User: The target is a DRBM domain-containing protein from Auriculariales, possibly just one domain of it.

Target sequence: MTNGIDRGNPSEQYAMLLHNELQRRGCLNALRWDDTPNGVRHAPAWFSICYINNVEYGRCVSLTKQAARNEAARQALRQLGWNV

Starting minibinder: MSLRIRLVSRDPKSAAIALGELGYHIRRRDIDFTSTPRLLPSGELEAVVVVEPEGPPSPEIRRELERLAASAARLFRRLRREGYRFRFEIVVR

Folding the sequences together gives this model.
């Protein structure tokens, strides 16, 4: 029997990759996150929206805030066409 | 052998409630799982949860996965009766 863990993988650091690329381009101040927890008080899930210059570039629901942000950031990187 | 649970909703609150409750159910059983979030082309939010026990397939493992599937189905039907808007698929293979 193992602990019931949602096992992420190391390649799912898209939020950090998006942050760093925006910083490299001098546009980090354009990035904004909207994160909303919902659910039972001891087990919320998260809805996150990625905004760049007030335009939505990704959204996702996941069991952790970081997982939701990573998927929303992946969507943003793909829409922007940035190979990071 | 695996249990695959797919949740889909246009309503972020409904999606989060269903996913959070499912996660709590699985964590209480100390069962490892993977969770894959996506945004569908329709604009709907999707989460796919997969439970894949270690070791070779056995009738006992299948029965345990079927029990978990039944529990998840009861949970989701209850949540839908409470007014949460989502659809789900549950498959044991």
């Amino acid at each position: 029997m193992t602990n019931g863990i949602d096992r992420g993988n190391p390649s799912e650091q898209y939020a950090m990759l998006l942050h760093n690329e925006l910083q490299r381009r001098g546009c980090l101040n354009a990035l904004r996150w909207d994160d909303t927890p919902n659910g039972v008080r001891h087990a919320p899930a998260w809805f996150s929206i990625c905004y760049i210059n007030n335009v939505e570039y990704g959204r996702c629901v996941s069991l952790t805030k970081q997982a939701a942000r990573n998927e929303a950031a992946r969507q943003a990187l793909r829409q922007l066409g940035w190979n990071v | 052998m695996s249990l695959r649970i797919r949740l889909v909703s246009r309503d972020p609150k409904s999606a989060a409630i269903a996913l959070g409750e499912l996660g709590y159910h699985i964590r209480r059983r100390d069962i490892d799982f993977t969770s894959t979030p996506r945004l569908l082309p329709s604009g709907e939010l999707e989460a796919v949860v997969v439970v894949e026990p270690e070791g070779p397939p056995s009738p006992e493992i299948r029965r345990e996965l079927e029990r978990l599937a039944a529990s998840a189905a009861r949970l989701f039907r209850r949540l839908r009766r409470e007014g949460y808007r989502f659809r789900f698929e549950i498959v044991v293979r």

Every structure and binding effect discussed here is computed, not measured.

The first round makes D30S, F33R and P37N. Is predicted binding increased, decreased or unchanged?

Expert: Decreased, by a lot. The variant cannot be placed reliably on the target. In the starting design, binder Phe33 lies against target Gly4 and Leu63, binder Pro37 meets target Cys60, Ser62 and Glu71, and binder Asp30 has no lasting contact. Making two nonpolar contact residues polar may be costly, but the edits cannot be separated. The starting design remains the parent.

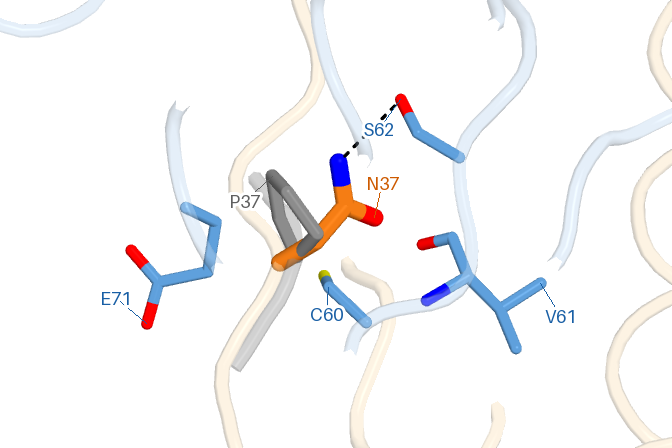
P37N near target Cys60, Val61, Ser62 and Glu71, with the old side chain gray, the new one orange and target residues blue. In every panel, a dashed line is a polar contact in that particular model; the text follows the consensus of the predictions, so the two can differ.

User: Is P37G alone favourable or unfavourable?

Expert: Favourable, in the prediction. Where proline pressed against the target, Gly37 in the binder's second strand only grazes target Cys60, Val61 and Glu71. Removing the ring may relieve crowding or let the strand relax. This variant becomes the parent.

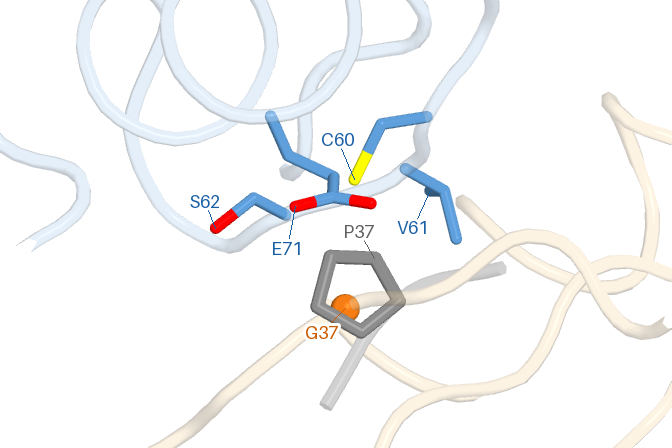
P37G beside target Cys60, Val61, Ser62 and Glu71.

User: Does adding G23A and A47V give a tighter or a looser binder?

Expert: Tighter, as modelled. In the binder's first helix, Ala23 rests on target Leu63, which glycine only brushed. In its third strand, Val47 reaches target Val61, which alanine missed, though binder Leu19 loses that contact. Both add nonpolar surface and suit their secondary structure, so either could be responsible. Both are carried forward.

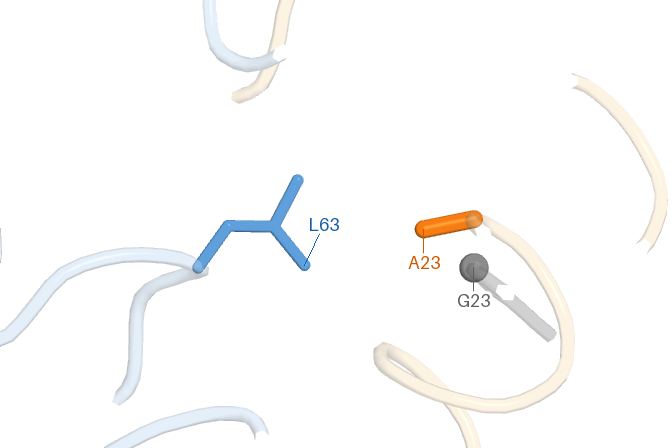
G23A next to target Leu63.

User: Do K13R, A15Q and L39M give the target a stronger partner than the parent?

Expert: No, a much weaker one is predicted. Binder Arg13 and Gln15 keep their predecessors' contacts with target Asn38 and Val61, respectively. Binder Met39 holds target Arg59 but drops Gln75, and binder Leu45 and Val47 lose target Cys60 and Val61. A polar amide may sit poorly against Val61, though it is not tested alone. The parent stays.

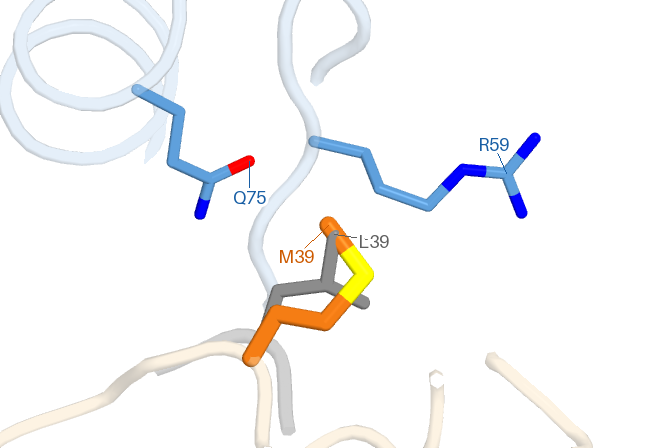
L39M with target Arg59 and Gln75.

User: How would you classify the effect of Y24T with S35P?

Expert: Predicted binding falls sharply. Binder Tyr24 leans on target His42, whereas threonine finds no steady partner, and binder Ile17 loses target Asn38. Binder Pro35 touches target Leu63 more fully than serine does, but proline lacks a backbone NH and may distort the second strand. Neither edit is kept.

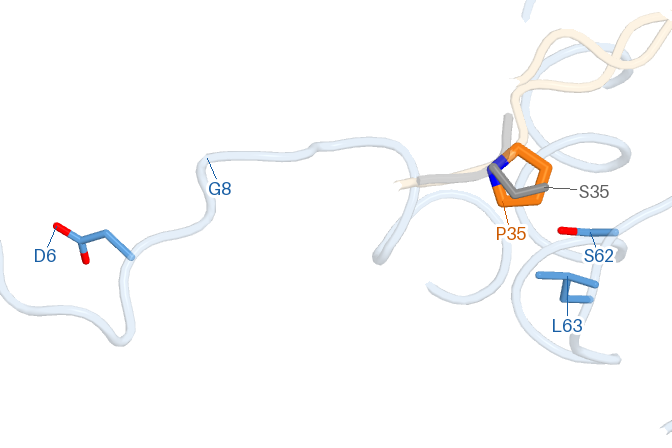
S35P near target Asp6, Gly8, Ser62 and Leu63.

User: Does V8E help or hurt?

Expert: It is predicted to hurt, and is dropped. Neither residue at this position in the binder's first strand has a steady target contact, so the interface offers no explanation. Replacing a strand-favouring valine with a charge might unsettle the binder's own fold.

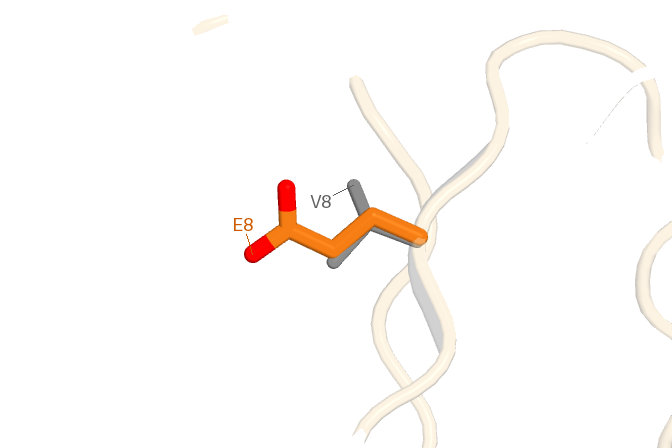
V8E, with no target residue close enough to be drawn.

User: Is a variant with D32M, R38H and V47L tighter or looser than the parent?

Expert: Far looser, by prediction. Binder position 32 stays off the target. Binder His38, like arginine, skims target Cys60 and Glu71, but trades Gln75 for Arg74. Binder Leu47 still meets target Val61, yet binder Ala15, Ile17 and Leu45 lose target Val61, Asn38 and Phe47, respectively. The larger leucine may be prying its neighbours away, although that is not isolated. The parent stands.

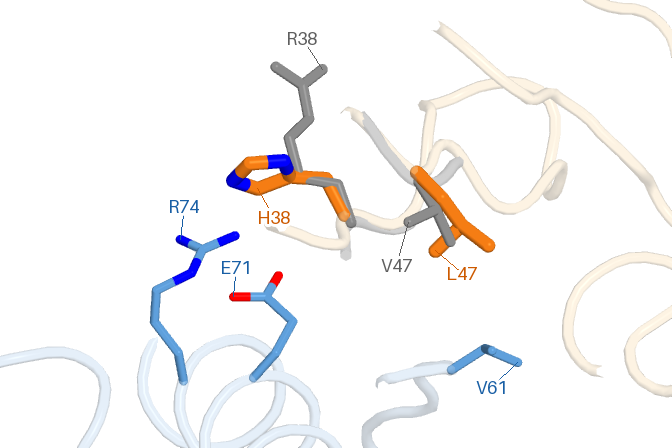
R38H and V47L with target Val61, Glu71 and Arg74.

User: Would R27I, L45K and V47P make a stronger partner?

Expert: No, the prediction is far weaker, with no dependable bound arrangement. In the parent, binder Leu45 covers target Phe47, Arg59 and Cys60, binder Val47 meets Val61, and binder Arg27 just reaches Leu63. Lysine would bring a positive charge near target Arg59, and proline could break the third strand. All three are discarded.

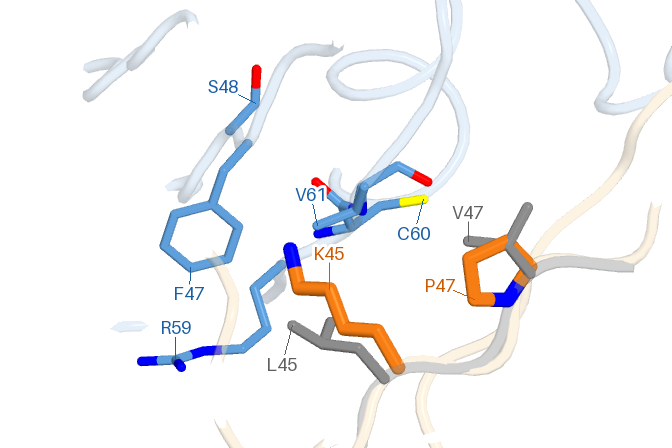
L45K and V47P, laid onto the parent's pose, with target Phe47, Ser48, Arg59, Cys60 and Val61.

User: Does A15L increase binding, decrease it or leave it unchanged?

Expert: Predicted binding is essentially unchanged. Leucine in the binder's first helix touches target Val61 just as alanine does, while binder Ile17 loses target Asn38. There seems to be room for a larger nonpolar group, without clear reward. The parent keeps Ala15.

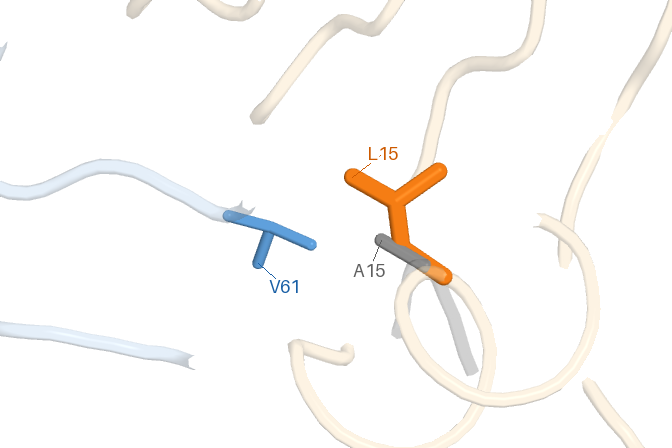
A15L against target Val61.

User: Are P12W, E21D and R27L favourable together?

Expert: They are computed to be strongly unfavourable, and no trustworthy pose emerges. In the parent's first helix, Pro12 sits against target Phe47, while Glu21 lightly touches target Val40 and His42, and Arg27 grazes target Leu63. Tryptophan may be too bulky for proline's place, but the blame could be shared. None is kept.

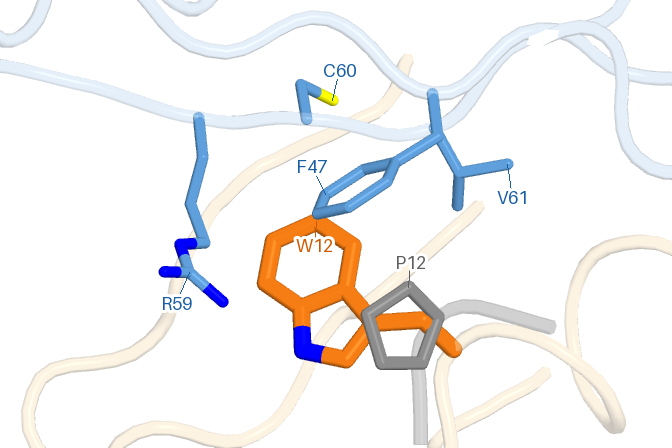
P12W near target Phe47, Arg59, Cys60 and Val61.

User: Tighter or looser with R27M, T34Y and T36H?

Expert: Much looser in the model. Binder Met27 gives up arginine's faint contact with target Leu63. In the second strand, where neither threonine engages the target, Tyr34 only brushes target Asp6 and His36 gains nothing. Such small contact changes do not explain so large a drop. The parent is retained.

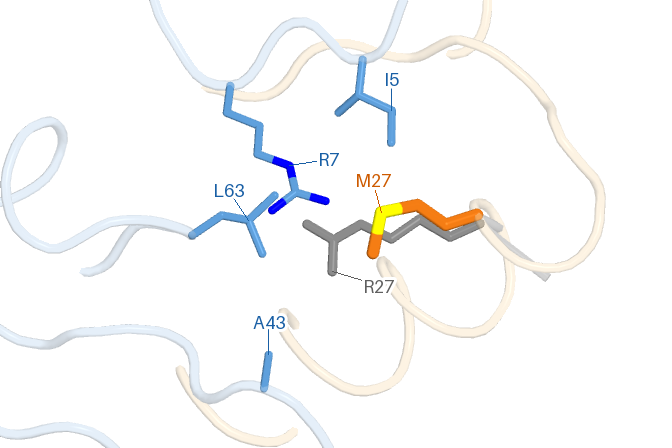
R27M with target Ile5, Arg7, Ala43 and Leu63.

User: Does the target get a stronger partner from G20F, D32Y and G37V?

Expert: No, a far weaker one is expected, and its placement is uncertain. Binder Asp32 has no steady contact in the parent, but binder Gly20 lies close to target Ala45 and Leu63, and binder Gly37 close to Cys60, Val61 and Glu71. Bulky replacements at either glycine could hold the surfaces apart. The edits are dropped.

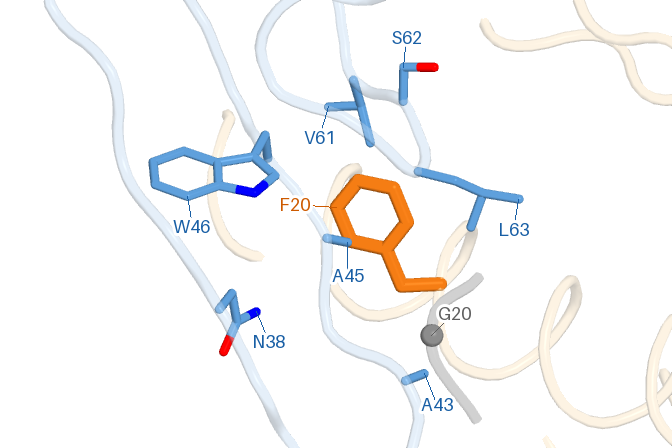
G20F among target Asn38, Ala43, Ala45, Trp46, Val61, Ser62 and Leu63.

User: Which way do P12D and S35D move binding?

Expert: Steeply down, in the prediction. Binder Asp12 keeps target Phe47 and adds a salt bridge to Arg59. Binder Asp35 goes beyond serine's light touch on target Leu63, hydrogen bonding to its backbone and to Ser62. However, the binder shifts, and its Ala15, Ala16 and Leu45 lose target Val61, Ala45 and Phe47, respectively. The new polar bonds apparently cannot repay the lost nonpolar contact, and the parent stays.

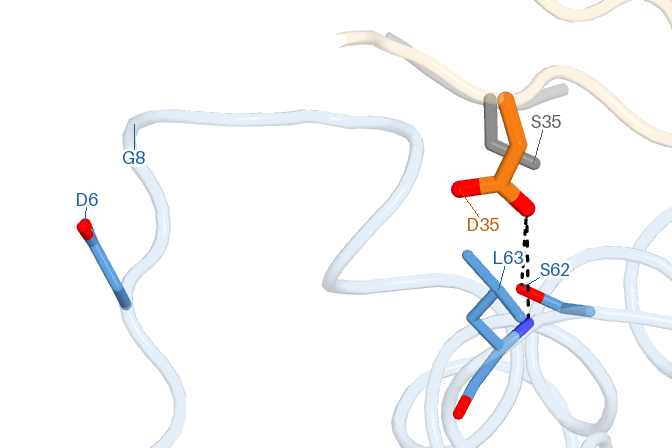
S35D with target Asp6, Gly8, Ser62 and Leu63.

User: Is P12F with E21R favourable or unfavourable?

Expert: Very unfavourable, as computed. Binder Phe12 reaches target Val61 as well as Phe47, while binder Arg21 loses glutamate's light contacts. The pose moves. Binder Leu19, Tyr24 and Arg27 gain target Val61, Val40 and a backbone hydrogen bond to Ala43, but binder Ala15, Ala16 and Ile17 lose Val61, Ala45 and Asn38. The larger ring may lever the helix out of place. Neither edit is kept.

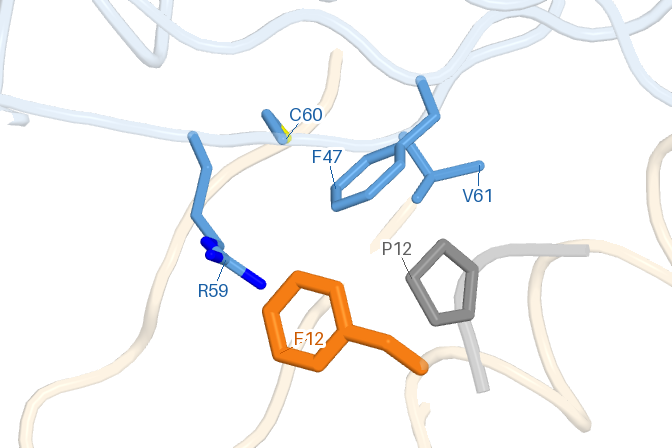
P12F beside target Phe47, Arg59, Cys60 and Val61.

User: Is the F33W variant tighter or looser?

Expert: Looser, the prediction says. In this binder loop, tryptophan keeps the parent's contact with target Leu63 and adds Gly4 and a backbone hydrogen bond to Ile5. The extra contacts do not explain the loss, though they involve the target's N-terminal end, which may be too mobile to offer much. Phe33 stays.

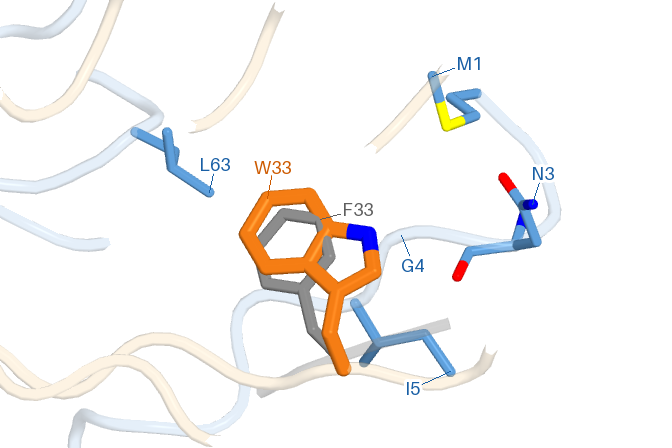
F33W with target Met1, Asn3, Gly4, Ile5 and Leu63.

User: Do A15L, G20S and Y24Q make a stronger partner?

Expert: Yes, a stronger one is predicted. Binder Ser20 replaces glycine's faint contacts by nestling against target Gly39 and Pro44 and hydrogen bonding to the backbone of Val40 and Ala43. Binder Gln24 meets target Val40, where tyrosine met His42, and binder Leu15 stays on target Val61. Since A15L alone is neutral, the gain probably comes from one or both of the others, with the hydroxyl a good match for that target loop. All three enter the parent.

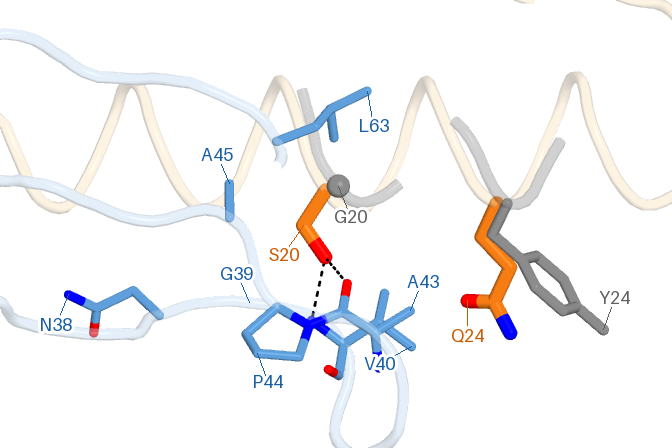
G20S and Y24Q with target Asn38, Gly39, Val40, Ala43, Pro44, Ala45 and Leu63.

User: With A16N and S20T, is binding increased, decreased or unchanged?

Expert: Greatly decreased, by prediction, with no convincing bound pose. In the parent, binder Ala16 fits against target Ala45, and binder Ser20 bonds to the neighbouring target loop. Threonine keeps the hydroxyl but adds a branch, and asparagine is larger and more polar than alanine, so either could crowd this close fit. The parent is unchanged.

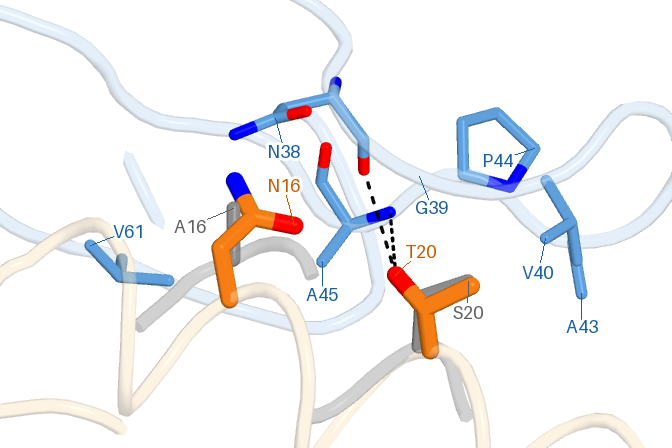
S20T and A16N near target Asn38, Gly39, Val40, Ala43, Pro44, Ala45 and Val61.

User: Is G37H favourable or unfavourable?

Expert: Unfavourable, in the model. Unlike glycine, binder His37 presses on target Cys60 and Ser62 and hydrogen bonds to Ser62. But binder Leu45 loses target Cys60, and binder Val47 loses Val61. A side chain here seems to act as a wedge, so Gly37 stays.

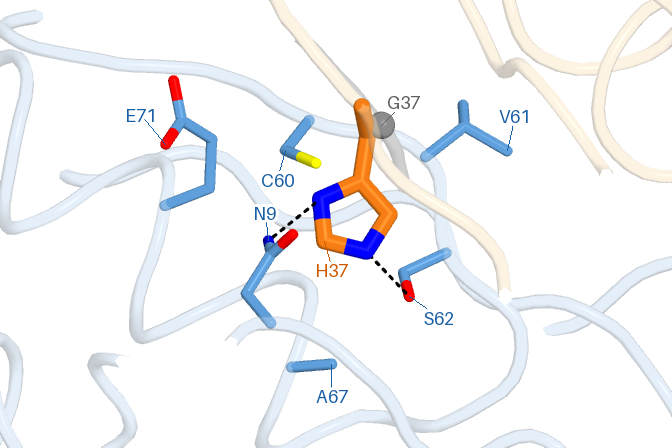
G37H with target Asn9, Cys60, Val61, Ser62, Ala67 and Glu71.

User: Which design is best overall, and what does this target want?

Expert: The best carries A15L, G20S, G23A, Y24Q, P37G and A47V. It is predicted to bind far better than the starting design, with a confidently modelled interface.

Final sequence: MSLRIRLVSRDPKSLAIALSELAQHIRRRDIDFTSTGRLLPSGELEVVVVVEPEGPPSPEIRRELERLAASAARLFRRLRREGYRFRFEIVVR

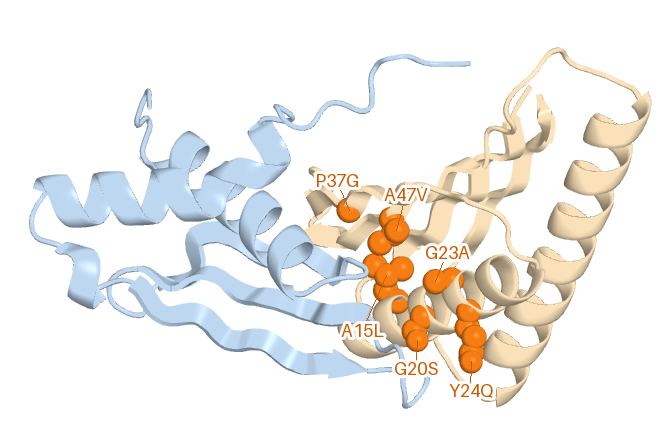
The final complex, with the target pale blue, the binder pale orange and side chains that differ from the start as orange spheres.

The predictions favour a close, largely nonpolar fit over target Ala45, Phe47, Val61 and Leu63. The binder's first helix supplies Pro12, alanine or leucine at 15, small Ala16 and Ala23, and Leu19. Its strands add Leu39, Leu45 and Val47 along target Arg59 to Val61, and its loop Phe33 meets target Leu63. Toward the target loop around Val40, the favoured design offers a small hydrogen bond donor, Ser20, flanked by Ile17, Glu21 and Gln24. Binder position 37 does best as glycine.

The predictions disfavour histidine at binder position 37, tryptophan at 33 and glutamate at 8. Less certainly, because these edits come in combinations, they argue against bulk at 12, 16 and 20, charge at 12 and 45, and proline at 35 or 47. New contacts tend not to pay when they displace the nonpolar fit already there.